# Substitutions in a minibinder against a Campylobacterota plasmid stabilization protein

Target, a plasmid stabilization protein from Campylobacterota: MEQSVRFDLEFDVIVQFIAKDSPLRALKFFDEVIDKIENIPNNPYAYRKKENAIDKNVRELIYKGYTIPFEIDNKKQKIIILGIFNQNLWE

Starting binder: MSEAKRKILELLERVLPKLRARRRGGSEKTIAAIVAIAFVKELKEEGIPIELPPGAEEASDDPETLRKIAEAIGKALGRQDIADELIKLIDSN

A model of the two together, with the target as the first chain:
Amino acid sequence: MEQSVRFDLEFDVIVQFIAKDSPLRALKFFDEVIDKIENIPNNPYAYRKKENAIDKNVRELIYKGYTIPFEIDNKKQKIIILGIFNQNLWE
Amino acid sequence: MSEAKRKILELLERVLPKLRARRRGGSEKTIAAIVAIAFVKELKEEGIPIELPPGAEEASDDPETLRKIAEAIGKALGRQDIADELIKLIDSN
């Protein structure tokens, strides 16, 4: 399983945002998101397909209002975490 | 060891390796500050004694103050290895 640079940057921004309100909640969110993405390889096809994705192997994890898209790369037998965003916080 | 101390230690032991694995993001110092402040607050709320330098309570970006807080957390938990890991995160770019 592999985390993209985009995911790392977006995740760090979200953690810092939560920490302005509650540093403890930020750490629990960090810990929980890492646990959730590390569980994806156990059953990657259990997650719903990303709507309108050109690549058929892109699915998404929804957690606490955040969307975490990931790609199933069958040739390299790996999961690539593509990003993390909250639809309700911007735009 | 008290139940409260054990729960705090378990969370730290889960979070610290995950933070070290993500050091390439360039925000490690800010996240180390978040860790330090969160666990000082948690230790106080559970009634676990922690010796802090004056003015080091809840909001500091100063690396020297953060290092002192990290040492205080390690002392309060009886775990110098945790203090050492926090200091490594604080001193990273």

All structures and binding outcomes described here are computed predictions, not measurements.

## 1. Position 15

Introduced into the starting binder, V to A at position 15 is a predicted setback for binding. On helix 1, the valine packs against target F30 and D31, whereas alanine reaches only target L27, which binder I34 no longer touches. The smaller side chain probably underfills this site.

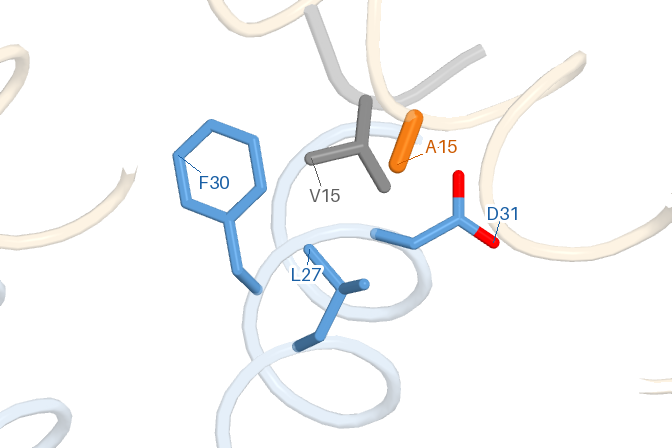
V to A at position 15 with target L27, F30 and D31; in all close-ups the old side chain is gray, the new one orange and target residues blue. Only one of the repeated predictions is pictured each time, with dashes for its possible hydrogen bonds; the discussion ignores those that don't recur across predictions.

## 2. Position 35

With V to R at position 35 in place, modelled engagement of the target is far worse than for the current lead. The valine, on helix 2, rests against target L27, but the variant has no reliable placement. A long, charged side chain likely suits this nonpolar spot poorly.

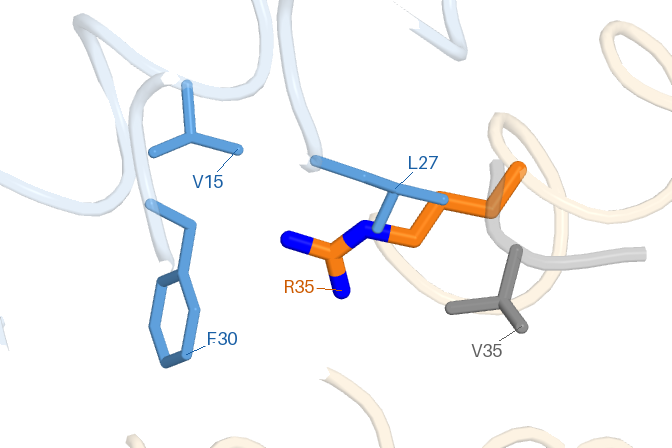
V to R at position 35 with target V15, L27 and F30.

## 3. Position 18

Here K to R at position 18 is examined, and it diminishes predicted binding. The helix 1 lysine packs on target F30 and I34 and forms salt bridges with D31 and D35. Arginine keeps these, adding a salt bridge to target E38 and a hydrogen bond to the D31 backbone. However, binder R22 and R24 lose their hydrogen bonds to target Q3, which may outweigh the gain.

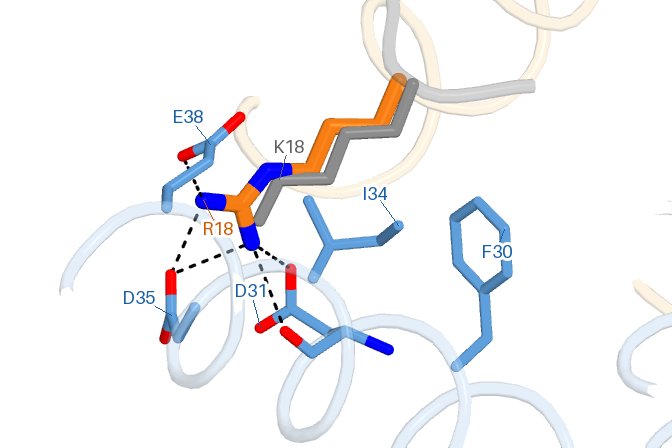
K to R at position 18 with target F30, D31, I34, D35 and E38.

## 4. Position 18

K to Y at position 18 appears strongly unfavorable to predicted binding. No dependable complex emerges, perhaps because a rigid, neutral ring cannot replace lysine's salt bridges to target D31 and D35.

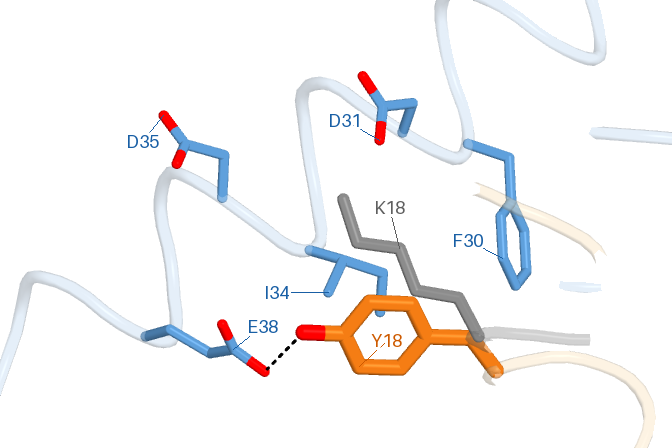
K to Y at position 18 with target F30, D31, I34, D35 and E38.

## 5. Positions 19, 27 and 37

Swapped into the current lead, L to M at position 19, S to A at position 27 and I to F at position 37 impair predicted binding. Methionine packs on target F30 as leucine does, and alanine, like serine, only grazes target D12. Phenylalanine gives up isoleucine's faint contact with target P23, and binder I34 also loses that proline. No single substitution can be blamed.

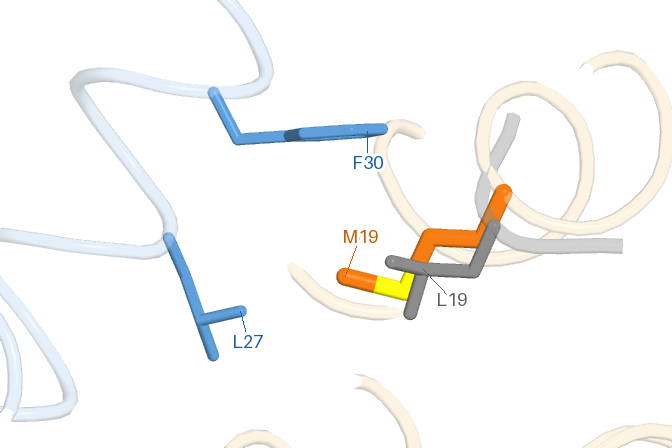
L to M at position 19 with target L27 and F30.

## 6. Positions 14, 15 and 22

After R to Q at position 14, V to L at position 15 and R to A at position 22, the modelled interface is plausibly much less stable. Its geometry becomes uncertain. In the lead, binder R14 pairs with target D31 and D35, and binder R22 with D8 and D12. Removing both charges may be costly, though the leucine could also contribute.

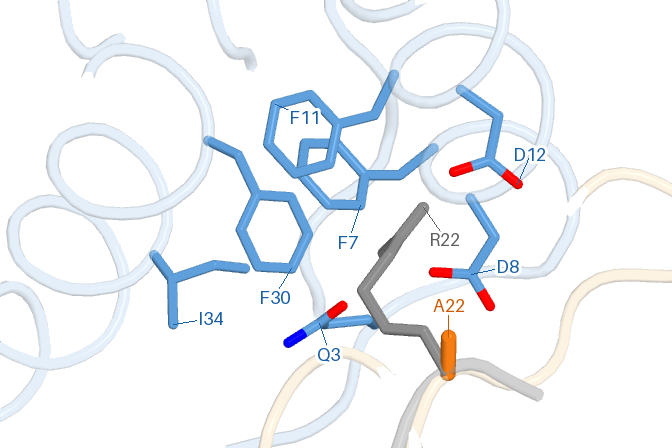
R to A at position 22, overlaid on the earlier design's pose, with target Q3, D8, F11, D12 and F30.

## 7. Positions 11, 14 and 27

Introduced together, L to W at position 11, R to Y at position 14 and S to H at position 27 are a large predicted setback. The variant cannot be positioned with confidence. Binder L11 and S27 only brush the target in the lead, while R14 supplies salt bridges. Lost charge or added bulk could be responsible.

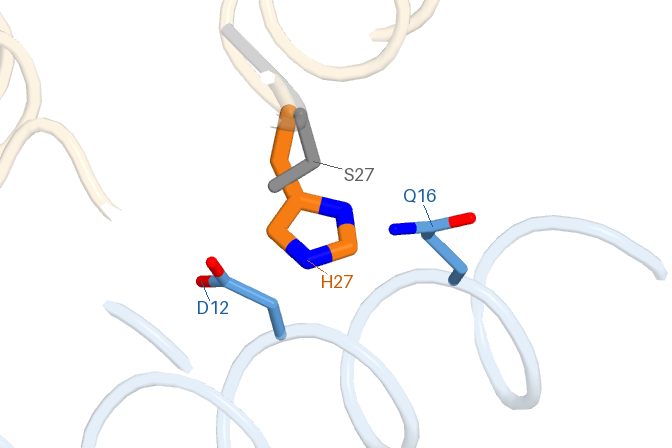
S to H at position 27, overlaid on the earlier design's pose, with target D12 and Q16.

## 8. Position 35

With V to A at position 35 in place, the target is predicted to be engaged better than by the current lead. Both residues pack on target L27, so the contacts do not explain the gain. Given the arginine result, a small side chain may simply let helix 2 sit more comfortably. This variant becomes the lead.

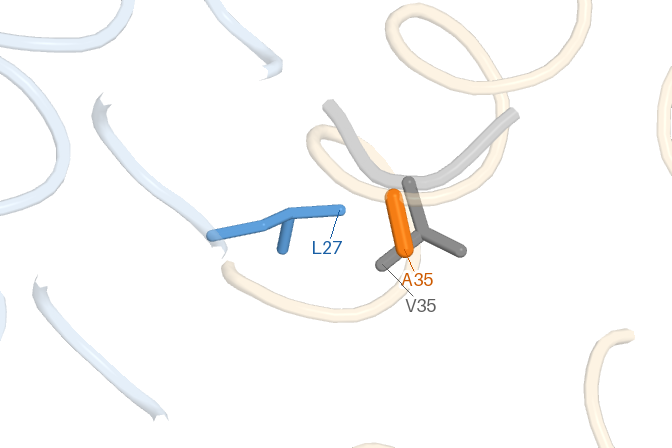
V to A at position 35 with target L27.

## 9. Position 18

Here K to R at position 18 is examined in the new lead, and predicted binding is again diminished. Arginine retains lysine's contacts and adds target E38. Binder I31 gains target V15, but binder A38 loses target L27. In both backgrounds, the larger charged group seems to disturb contacts elsewhere.

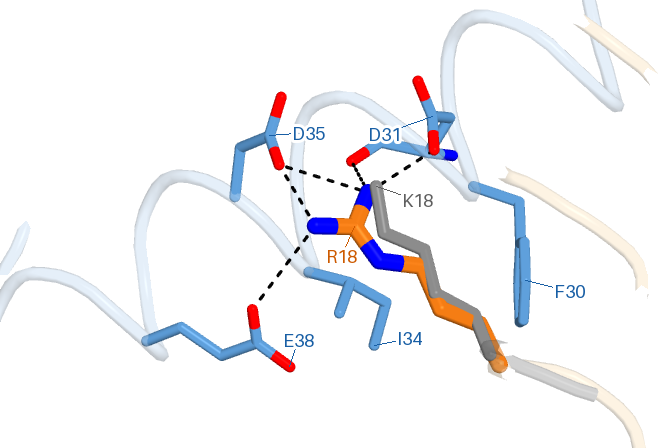
K to R at position 18 with target F30, D31, I34, D35 and E38.

## 10. Position 34

It seems that I to F at position 34 is highly unfavorable to modelled binding. From helix 2, isoleucine spans target Q16, A19, P23 and L27, while phenylalanine keeps only Q16 and A19. Binder A38 also loses target L27, although binder K18 gains packing on D31. The ring probably fits this shallow patch poorly.

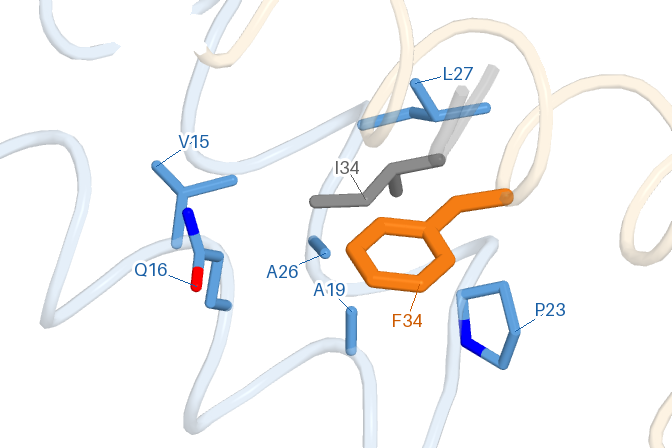
I to F at position 34 with target Q16, A19, P23 and L27.

## 11. Position 38

Swapped into the current lead, A to V at position 38 severely impairs predicted binding. Valine adds target L24 to alanine's partners, P23 and L27. Elsewhere, binder S27 and I31 gain packing, while binder L11 loses target K28 and binder I34 loses Q16. The extra bulk may shift helix 2 out of its preferred position.

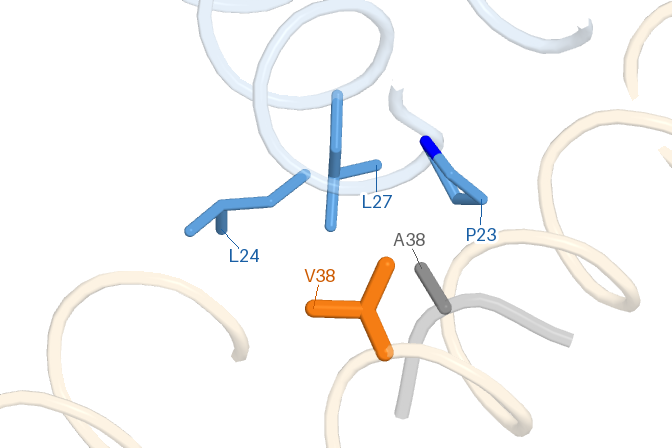
A to V at position 38 with target P23, L24 and L27.

## 12. Position 42

After E to Q at position 42, the modelled interface is plausibly as stable as before. The helix 2 glutamate packs on target L24, which glutamine only skims. Neither this contact nor the charge appears important, and the lead is retained.

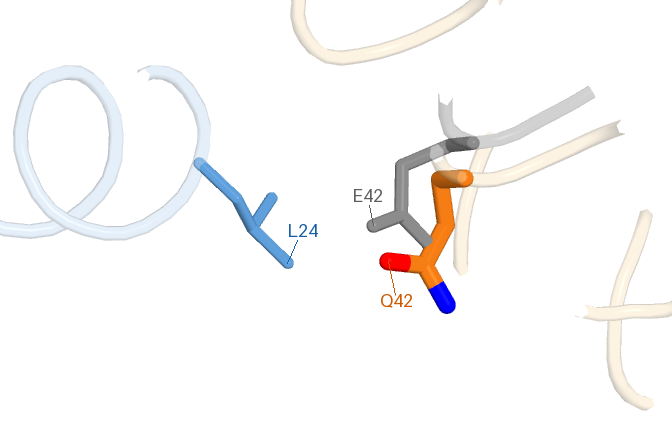
E to Q at position 42 with target L24.

## 13. Positions 19, 34 and 39

Introduced into this binder, L to F at position 19, I to E at position 34 and F to R at position 39 are a major setback for predicted binding. No trustworthy arrangement is found. Binder I34 and F39 both cover target L27 in the lead, so charges here plausibly spoil nonpolar packing, though the substitutions cannot be separated.

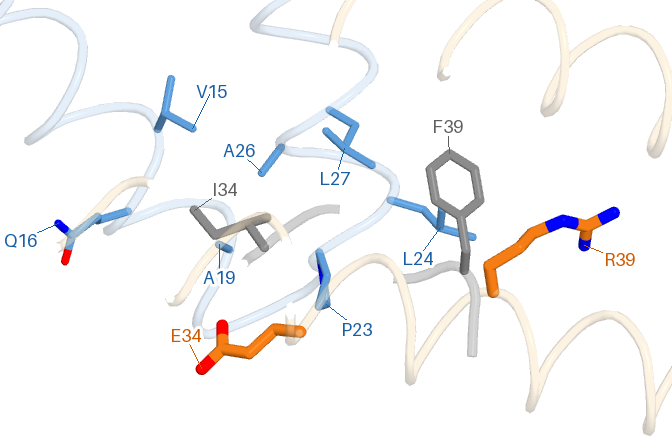
I to E at position 34 and F to R at position 39 with target A19, P23, L24 and L27.

## 14. Positions 15, 19 and 34

With V to I at position 15, L to F at position 19 and I to E at position 34, predicted engagement is far worse than for the current lead. The binder again lacks a well-defined placement. The last two substitutions recur from variant 13, casting suspicion on glutamate against the nonpolar patch or a ring crowding target F30.

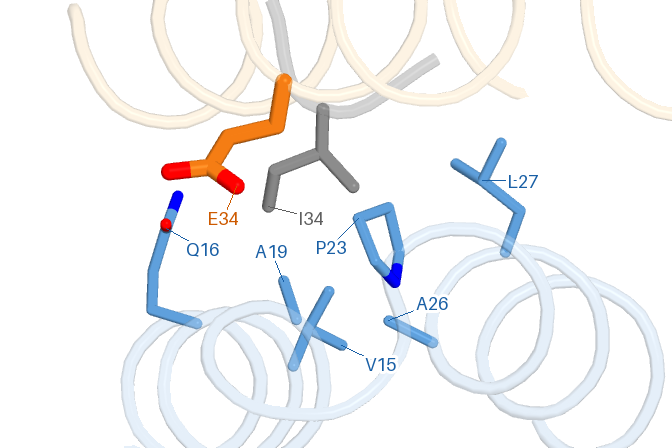
I to E at position 34 with target A19, P23, A26 and L27.

## 15. Position 18

Here K to Q at position 18 is examined, and it greatly diminishes predicted binding. The binding mode is left unresolved. Glutamine is polar and flexible but neutral, so this result, like that for tyrosine, suggests that target D31 and D35 need a positive partner.

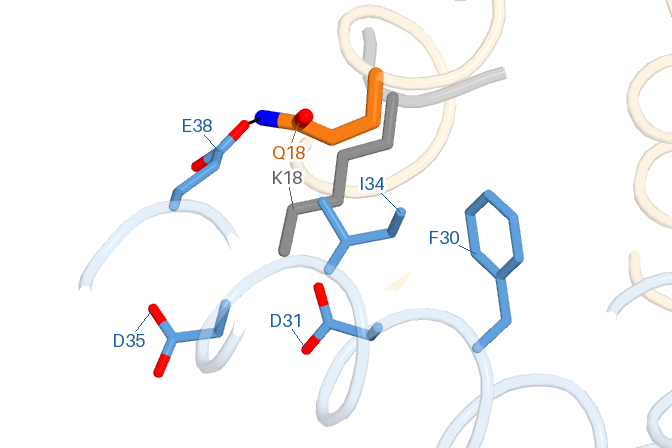
K to Q at position 18 with target F30, D31, I34 and D35.

## 16. Position 22

Placed in the current lead, R to F at position 22 seems unfavorable to predicted binding. The helix 1 arginine packs on target F11 and F30 and forms salt bridges with D8 and D12. Phenylalanine keeps the aromatic contacts and touches target Q3 and D8, while packing on target D31 passes from binder R14 to K18. The extra packing apparently cannot replace the salt bridges.

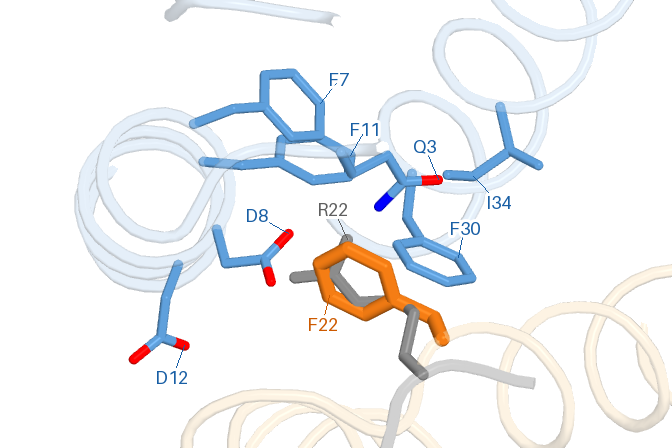
R to F at position 22 with target Q3, D8, F11, D12 and F30.

## 17. Positions 18, 24 and 38

Swapped in together, K to V at position 18, R to A at position 24 and A to I at position 38 sharply impair predicted binding. No credible pose results. Binder K18 and the loop residue R24, which pairs with target D8, both lose their charge, and position 38 grows bulkier. Any of these could contribute.

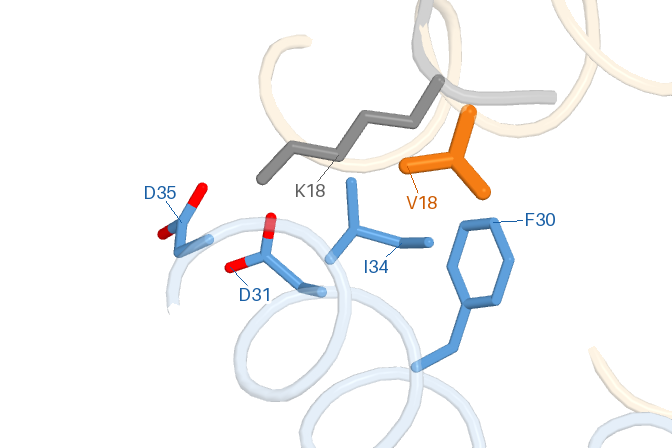
K to V at position 18, overlaid on the earlier design's pose, with target F30, D31, I34 and D35.

## 18. Positions 15, 27 and 71

After V to I at position 15, S to L at position 27 and E to R at position 71, the modelled interface is plausibly much more stable. This variant becomes the lead. Isoleucine packs on target L27 and F30, in place of valine's F30 and D31. On helix 2, leucine trades serine's hydrogen bond to target D12 for packing on F11, D12 and F30, and binder T30 now hydrogen-bonds to D12. Position 71, on helix 3, makes no lasting target contact in either form.

Binder L11 gains target L27, while binder R22 loses target D12 and F30, and binder I34 loses Q16. Fuller nonpolar coverage around target F30 is a likely benefit, but no substitution is tested alone.

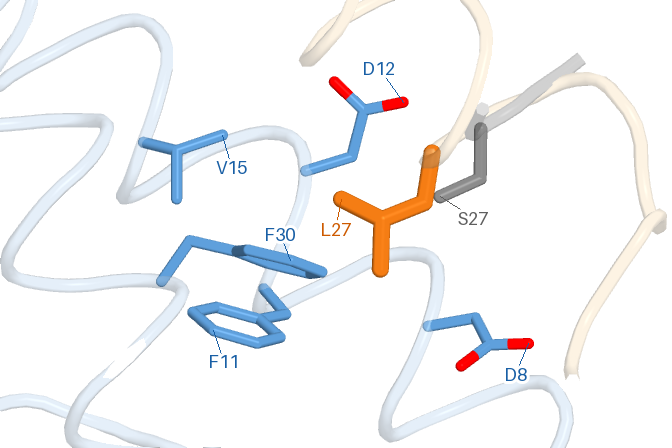
S to L at position 27 with target F11, D12 and F30.

## 19. Position 30

Introduced into this lead, T to I at position 30 is a large predicted setback. The helix 2 threonine packs on target D12 and Q16 and hydrogen-bonds to D12, whereas isoleucine keeps only Q16. Binder L27 loses target F30, which binder R22 regains. The hydroxyl probably satisfies the aspartate and helps seat the nearby leucine.

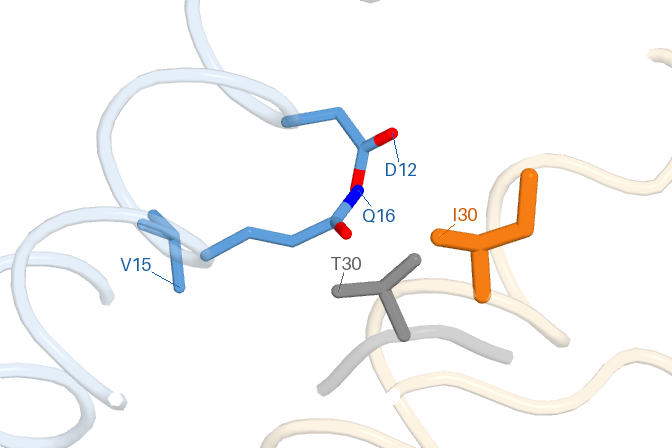
T to I at position 30 with target D12, V15 and Q16.

## Final design and target preferences

Variant 18 is the best overall, with a confidently modelled interface and predicted binding far better than at the start. It carries V to I at position 15, S to L at position 27, V to A at position 35 and E to R at position 71.

Final binder: MSEAKRKILELLERILPKLRARRRGGLEKTIAAIAAIAFVKELKEEGIPIELPPGAEEASDDPETLRKIARAIGKALGRQDIADELIKLIDSN

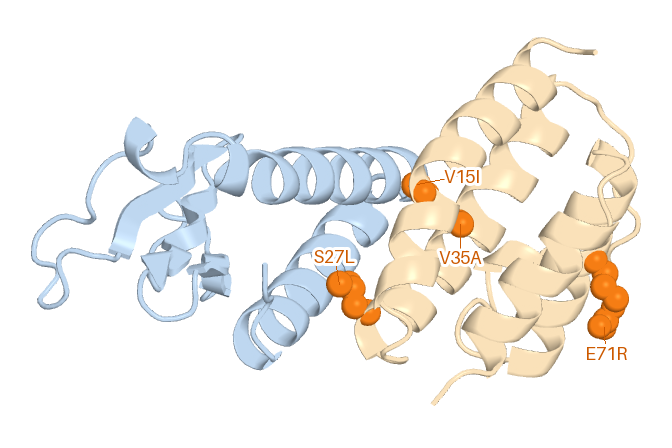
The final complex, with the target pale blue, the binder pale orange and side chains that differ from the start as orange spheres.

The predictions favor a close-fitting nonpolar center. Binder I15, L19 and L27 cover target F30, while binder I34, A35 and F39 meet target L27. Isoleucine is preferred over phenylalanine at position 34, and alanine over valine at positions 35 and 38.

Around this center, the target's aspartates favor positive or hydrogen-bonding partners. Binder R14 and K18 pair with target D31 and D35, binder R22 and R24 with D8, and binder T30 with D12. Lysine does better than arginine at position 18, while position 42 tolerates glutamine.

The predictions argue against removing the charge at positions 18 and 22 or the hydroxyl at 30, shrinking position 15, and adding bulk at 34, 35 or 38. Charges facing target L27 also appear best avoided.